The target is an Agenet domain-containing protein from lamiids, a group of flowering plants, and the sequence used here may be a single domain of it. Its site consists mostly of strands and loops, where aromatic side chains lie among acidic ones.

Target sequence: MDFQKGDEVEVESGELGFIGSYYEATIISSIGTSRYKVNYKTLLTEDESELLEEIVTPSRVRPIPPHIANPVGDFNLYDGIDVFDNDGWWFGFIYGNIEFDYIVYFPTTDEELKYPPDVLRTHQEWTYKGK

Starting binder, a helical minibinder of 86 residues: MKKRKDPTKEELDALIEGERVMEEYPEYKYLNRQPLLNEEDEKRYEELSKQAKEYLETRMKIKEQFEPEEFKKIMKEAREELKKQQ

Modelled complex:
């Protein structure tokens, strides 16, 4: 999978304890034949002065999933979903609901946490060029 | 009074196998986001998705039979055993 300058992508965290989370970024350039330079949409440098840039391997870079035209929180029990939390997307499963909120199970951490539907997105099949 | 203290061997084995599925499934979910996913990977993804949902239902049924703290210990044991198998 080759990415081009200006492509919007998701980049997997390289930090222990955050593996499996994905952060939105833009491809700035290719670095040689084996890496990309990316600029994050929301992550900041340590001193918080500007948006973070990072040089990453292709294995950490993925396409952003297709936009869902109707992002209503009409989720079914045990559906796989992504949760936006701490500036990134985290994979989990619908595991219940309380009133208007959903309980999401995160297999990575074995945690069950409550979220409003506006930070959830359904997993959907993605065909990068056919959508 | 209704809550149990120990899972059966069959229940523990189901939790271990289900946790293995849950480790494997996210990889195939992201493969499905690639433009060049072949038929074999798509088929594997569908199999894992079905297994994950079946496991989560089983997990919920087992969870309901134990106090929260006891179920947490059971899951810790299942995950430790899975790591030994890897």
């Amino acid at each position: 999978m080759d990415f081009q300058k200006g492509d919007e992508v998701e980049v997997e965290s390289g930090e222990l304890g955050f593996i499996g989370s994905y952060y939105e970024a833009t491809i700035i350039s290719s670095i040689g034949t084996s890496r990309y330079k990316v600029n994050y949409k929301t992550l900041l440098t340590e001193d918080e002065s500007e948006l973070l840039e990072e040089i990453v391997t292709p294995s950490r870079v993925r396409p952003i999933p297709p936009h869902i035209a109707n992002p209503v929180g009409d989720f079914n029990l045990y559906d796989g979903i992504d949760v936006f939390d701490n500036d990134g997307w985290w994979f989990g499963f619908i595991y219940g609901n309380i009133e208007f909120d959903y309980i999401v199970y995160f297999p990575t951490t074995d945690e069950e946490l409550k979220y409003p539907p506006d930070v959830l997105r359904t997993h959907q099949e993605w065909t990068y060029k056919g959508k | 009074m209704k809550k149990r203290k120990d899972p059966t061997k069959e229940e523990l084995d189901a939790l271990i196998e289900g946790e293995r599925v849950m480790e494997e499934y996210p990889e195939y979910k992201y493969l499905n986001r690639q433009p060049l996913l072949n038929e074999e990977d798509e088929k594997r993804y569908e199999e894992l998705s079905k297994q994950a949902k079946e496991y989560l239902e089983t997990r919920m049924k087992i969870k309901e039979q134990f106090e929260p703290e006891e179920f947490k210990k059971i899951m810790k044991e299942a995950r430790e055993e899975l790591k030994k198998q890897q």

All structures and binding effects here are computed, not measured. Each candidate makes one substitution in the incumbent, the best binder so far.

What does E57Q do in the binder's second helix, where Glu57 rests against the target's Tyr78?

Result: The substitution is predicted to be tolerated, and the starting design remains the incumbent. Gln57 keeps the contact, which suggests that it does not depend on a negative charge.

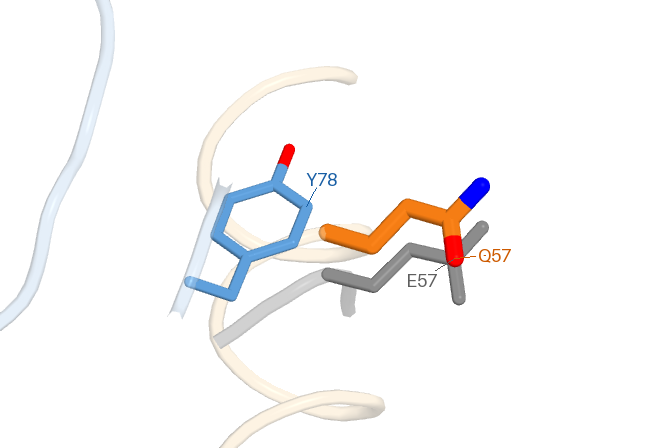
E57Q beside target Tyr78, with the old side chain gray, the new one orange and the target blue. Each close-up shows one of several predicted models, with close polar atoms joined by dashes; the text counts only contacts that most of the models share.

How does P26L fare in the first helix, where Pro26 lies against the target's Phe91?

Result: The predicted effect is strongly positive, and this candidate becomes the incumbent. Leu26 meets target Pro107 instead, while binder Tyr30, Tyr45 and Lys63 gain contacts with target Gly20, Glu125 and Glu112, respectively. Leucine probably offers both a longer nonpolar reach and a backbone better suited to a helix.

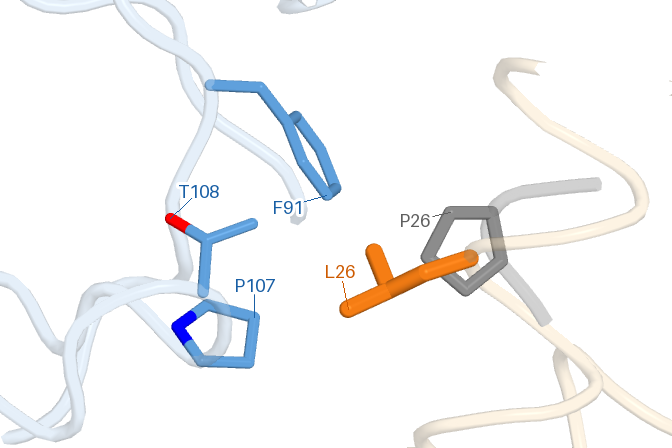
P26L near target Phe91, Pro107 and Thr108, with the old binder overlaid on the new pose.

Binder Ala52, in the second helix, has no consistent contact with the target. What follows from A52V?

Result: The predicted effect is neutral, so the incumbent stays. Val52 reaches target Phe93, but the added nonpolar contact brings no evident benefit.

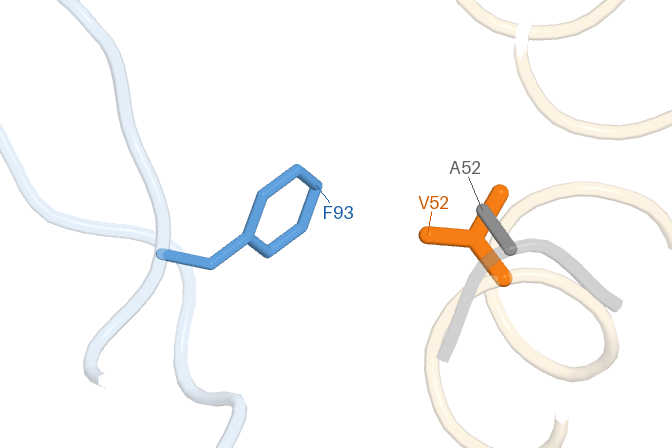
A52V beside target Phe93.

What happens with P35G, in a binder loop where Pro35 leans on the target's Tyr128?

Result: This is predicted to be advantageous and is carried forward. Gly35 only grazes target Thr127 and Tyr128, but binder Asn32 gains hydrogen bonds to target Glu125 and Thr127, and binder Arg33 meets target Tyr22. Binder Tyr30 loses target Gly20. A more flexible loop may let the neighbouring residues settle against the target.

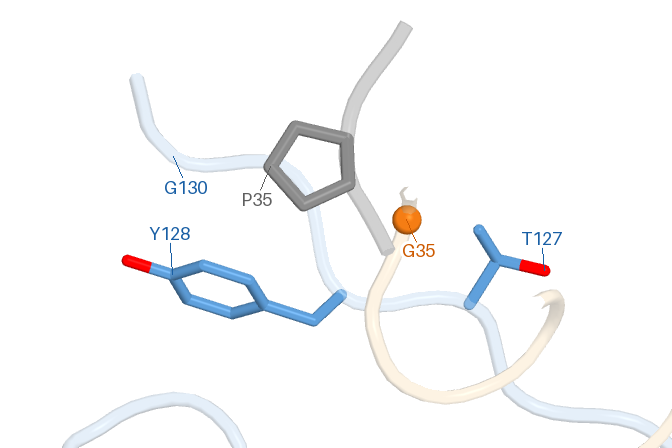
P35G with target Thr127, Tyr128 and Gly130.

How does A52V behave now that the incumbent carries Gly35, with Ala52 still lacking a steady partner?

Result: Again it is predicted to be tolerated and is not kept. Val52 touches target Phe93 as before.

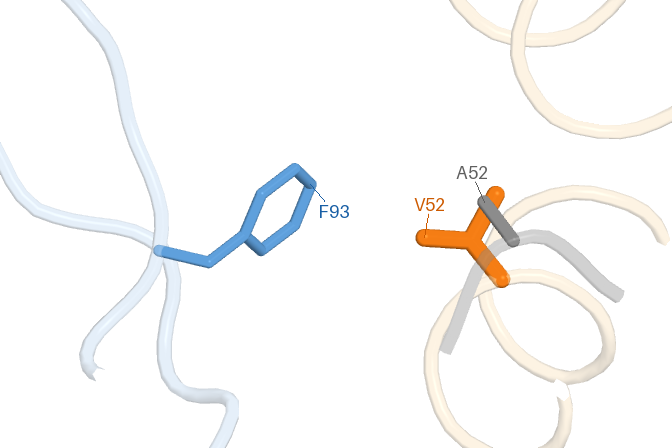
A52V in the Gly35 binder, beside target Phe93.

At the end of the first helix, binder Gln34 hydrogen-bonds to the target's Ser59. What does Q34N change?

Result: Little changes in the prediction, and Gln34 stays. The shorter asparagine loses the bond and only brushes target Glu12, Ser59 and Tyr128, so that bond appears dispensable.

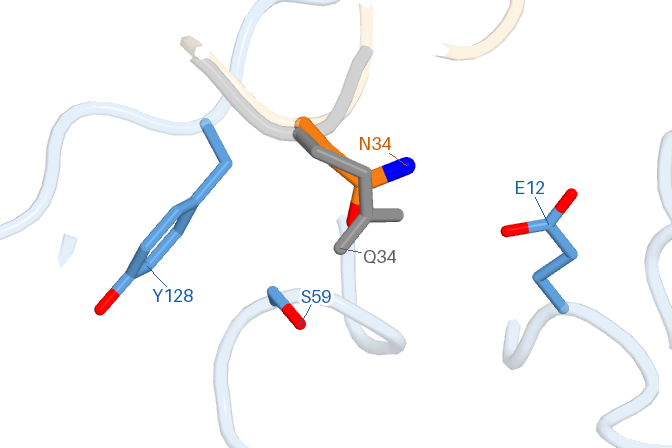
Q34N among target Glu12, Ser59 and Tyr128.

What comes of K63E, a charge reversal in the second helix, where Lys63 forms a salt bridge with the target's Glu112?

Result: The reversal is predicted to be tolerated, leaving the incumbent in place. Glu63 sits near the like charge of Glu112 but hydrogen-bonds to target Tyr95. That bond and new contacts elsewhere with target Phe93 and Tyr78 may offset the losses.

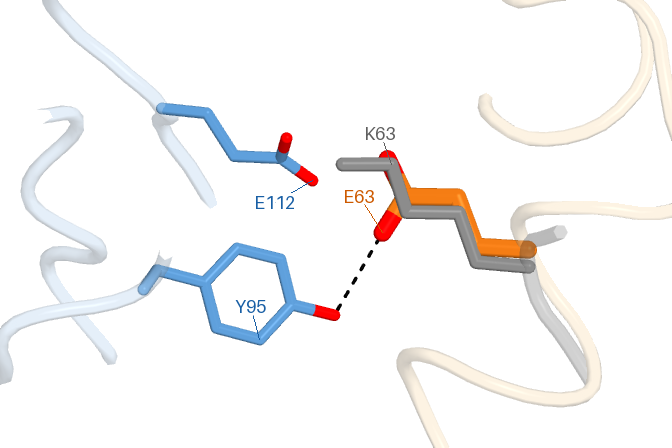
K63E with target Tyr95 and Glu112.

In the first helix, binder Tyr30 contacts the target's Ile19. How does Y30D fare?

Result: The predicted effect is positive, and Asp30 joins the incumbent. It still touches Ile19, which binder Leu26 and Lys29 now reach too. Binder Arg33 gives up its salt bridge with target Glu12 and its contact with target Tyr22, and bonds to the backbone of target Ser59. A smaller side chain may let the helix settle around Ile19, outweighing the repulsion expected between Asp30 and nearby Glu12.

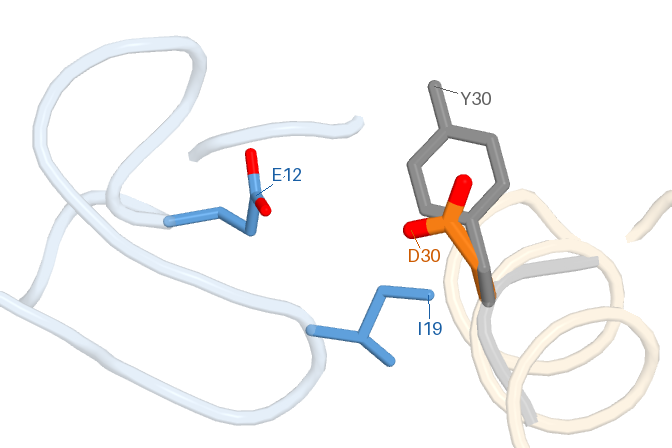
Y30D with target Glu12 and Ile19.

Does K63R make a difference where binder Lys63 touches and pairs with the target's Glu112?

Result: No real change is predicted, and lysine is retained. Arginine makes the same salt bridge, as its positive charge would suggest, while binder Arg79 loses a hydrogen bond to target Tyr105.

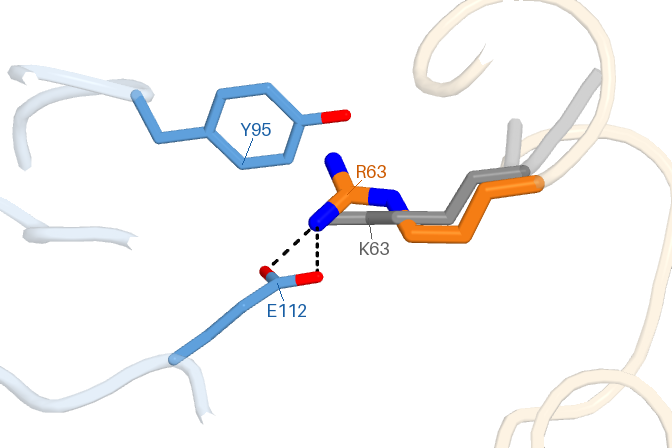
K63R with target Tyr95 and Glu112.

Binder Arg33, late in the first helix, touches target Glu12, bonds to the backbone of target Ser59 and shares a backbone-to-backbone hydrogen bond with target Tyr128. What does R33D do?

Result: It is predicted to be damaging and is set aside. Asp33 keeps the Tyr128 bond and gains one to target Tyr22, but binder Leu26 and Lys29 lose target Ile19. A second acid near Glu12, alongside binder Asp30, probably unsettles this end of the helix.

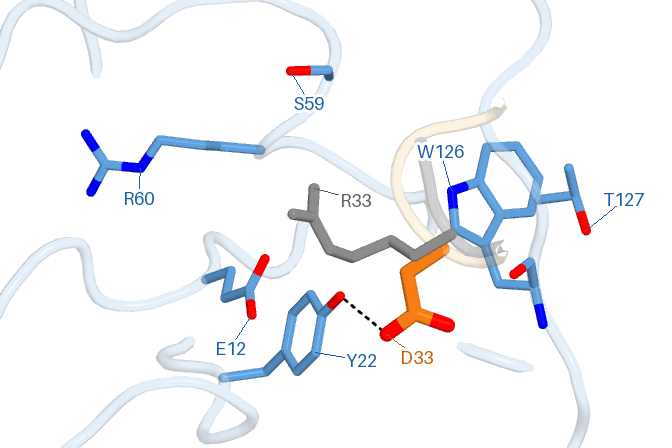
R33D with target residues including Glu12, Tyr22 and Ser59.

In the second helix, binder Arg59 lies against target Tyr95 and Tyr105, hydrogen-bonds to the former and forms salt bridges with target Asp110 and Glu112. What is the effect of R59Y?

Result: The predicted effect is negative, so Arg59 stays. Tyr59 keeps both ring contacts and hydrogen-bonds to Asp110, but a neutral hydroxyl apparently cannot replace the salt bridges.

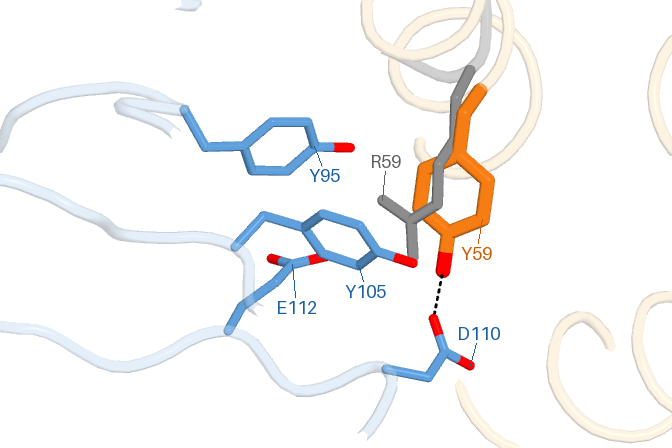
R59Y among target Tyr95, Tyr105, Asp110 and Glu112.

What happens when E57D shortens the binder side chain resting on the target's Tyr78?

Result: Aspartate is predicted to be tolerated and is not adopted. It keeps the contact and adds a hydrogen bond to Tyr78, to no apparent advantage.

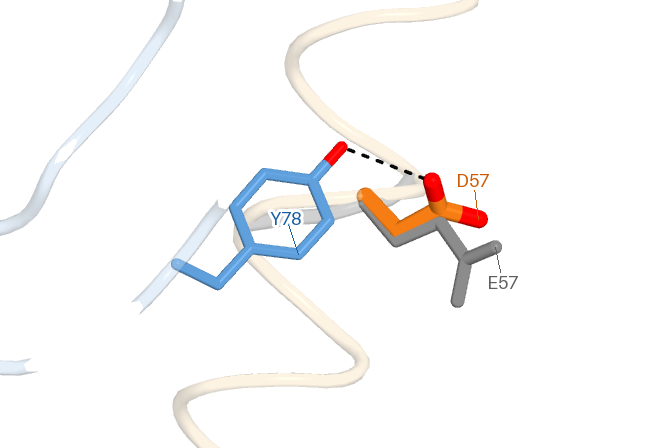
E57D beside target Tyr78.

How does K63L fare, putting a nonpolar side chain in place of the lysine paired with the target's Glu112?

Result: The predicted effect is neutral, and the incumbent stands. Leu63 hardly reaches target Tyr95 or Glu112, suggesting that this salt bridge contributes little.

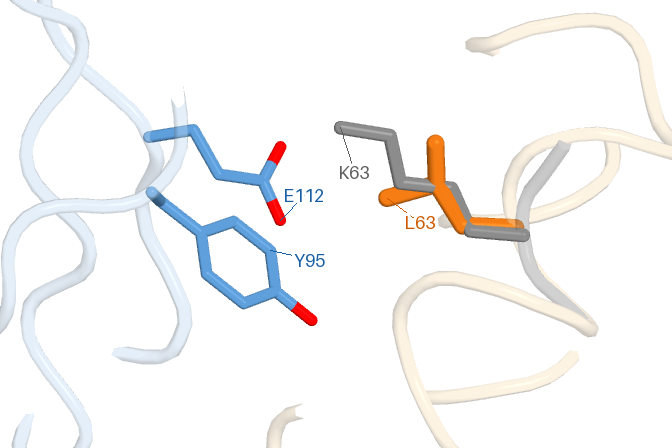
K63L with target Tyr95 and Glu112.

What does R59F do where binder Arg59 engages the target's Tyr95, Tyr105, Asp110 and Glu112?

Result: Phenylalanine is predicted to be damaging and is dropped. It contacts both tyrosines but neither acid. Both aromatic replacements thus point to arginine's charge as the likely missing ingredient.

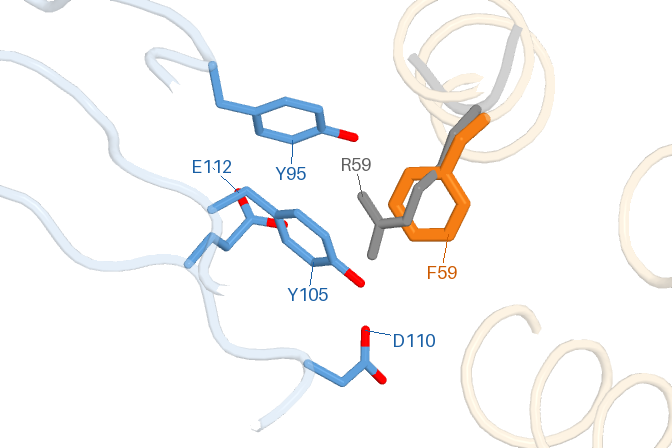
R59F among target Tyr95, Tyr105, Asp110 and Glu112.

Binder Asp30 touches the target's Ile19 and sits near its negatively charged Glu12. What follows from D30K?

Result: A negative effect is predicted, and Asp30 remains. Lys30 still touches Ile19 and binder Arg33 regains its salt bridge with Glu12, while binder Tyr45 loses its packing against target Glu125. These contacts do not clearly explain the outcome, though lysine, like tyrosine, may be too large here.

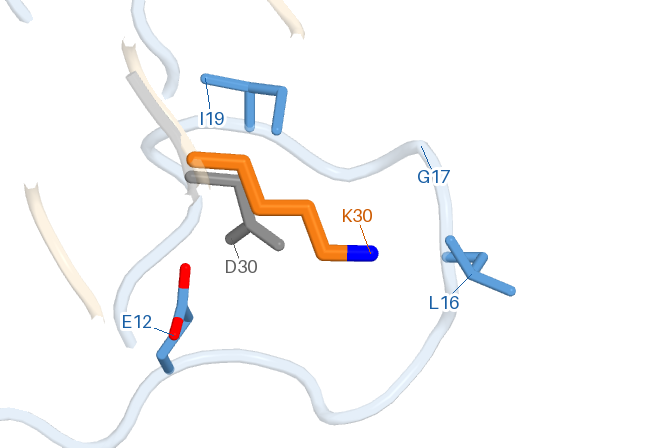
D30K with target Glu12, Leu16, Gly17 and Ile19.

What if D30G removes that same side chain from beside the target's Ile19 and Glu12?

Result: Removal is predicted to be damaging, so the incumbent is unchanged. Gly30 has no steady target contact, although binder Arg33 again pairs with Glu12. Losing the Ile19 contact and loosening the helix are both plausible costs.

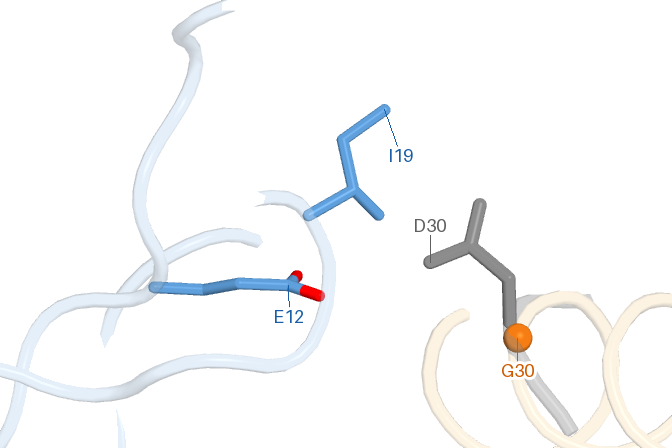
D30G with target Glu12 and Ile19.

In the first helix, binder Leu26 now rests on the target's Ile19 and Pro107. How does L26D compare?

Result: The predicted effect is negative, and leucine is kept. Asp26 only skims target Thr108, and binder Lys29 and Asp30 also lose Ile19. A short, charged side chain seems poorly suited to this nonpolar patch.

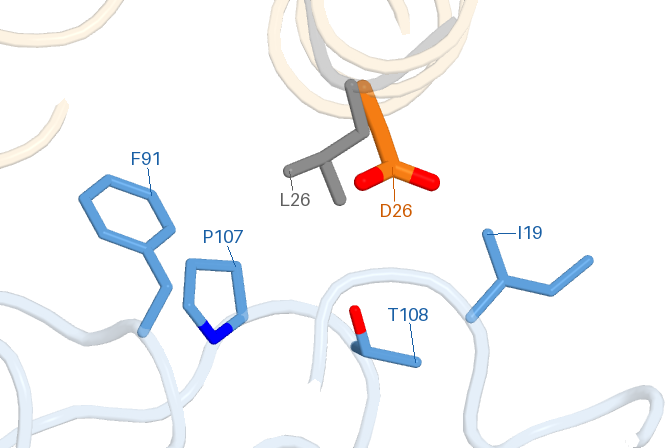
L26D among target Ile19, Phe91, Pro107 and Thr108.

Binder Lys29, in the same helix, lies along target Ile19, Phe91 and His123, hydrogen-bonds to that histidine and forms a salt bridge with target Glu125. What does K29T do?

Result: Threonine is predicted to be damaging and is not kept. Thr29 holds no lasting contact, binder Tyr25 loses Phe91, and binder Leu26 and Asp30 lose Ile19. Lysine probably suits the site because its long stem covers nonpolar surface while its charged tip reaches polar partners.

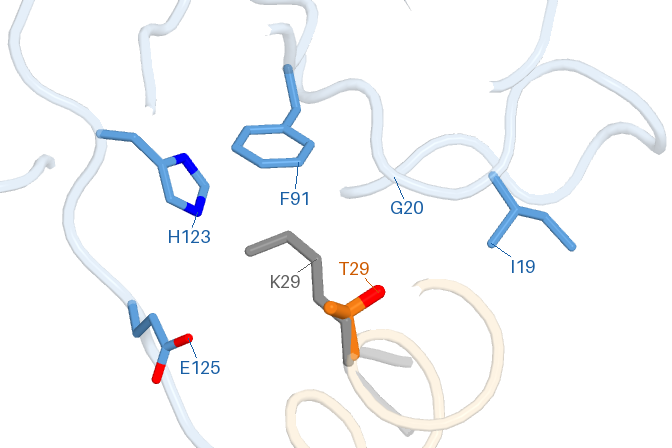
K29T with target Ile19, Gly20, Phe91, His123 and Glu125.

The best design overall carries P26L, P35G and Y30D. It is predicted to be far better than the start, and its interface is modelled with confidence.

Final binder: MKKRKDPTKEELDALIEGERVMEEYLEYKDLNRQGLLNEEDEKRYEELSKQAKEYLETRMKIKEQFEPEEFKKIMKEAREELKKQQ

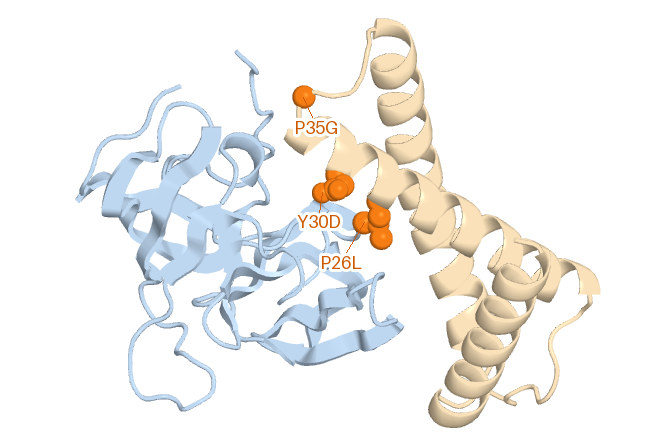
The final complex, with the target pale blue, the binder pale orange and the substituted positions as orange spheres.

Along the binder's first helix, the predictions favor side chains that gather around the target's Ile19: nonpolar leucine at 26, long and positive lysine at 29, and compact aspartate at 30. They also favor arginine at 33 and a flexible glycine at loop position 35. In the second helix they favor arginine at 59, which joins the target's Tyr95 and Tyr105 to its Asp110 and Glu112 through packing and charge together. Binder Met22, Leu56, Met60 and Arg79 also line the modelled interface, but no candidate tests them.

The predictions argue against proline or aspartate at 26, threonine at 29, tyrosine, lysine or glycine at 30, aspartate at 33 and neutral aromatics at 59. Binder positions 34, 52, 57 and 63 accept the substitutions tried without predicted gain, so an isolated contact or charge pairing is an unreliable guide to what this target prefers.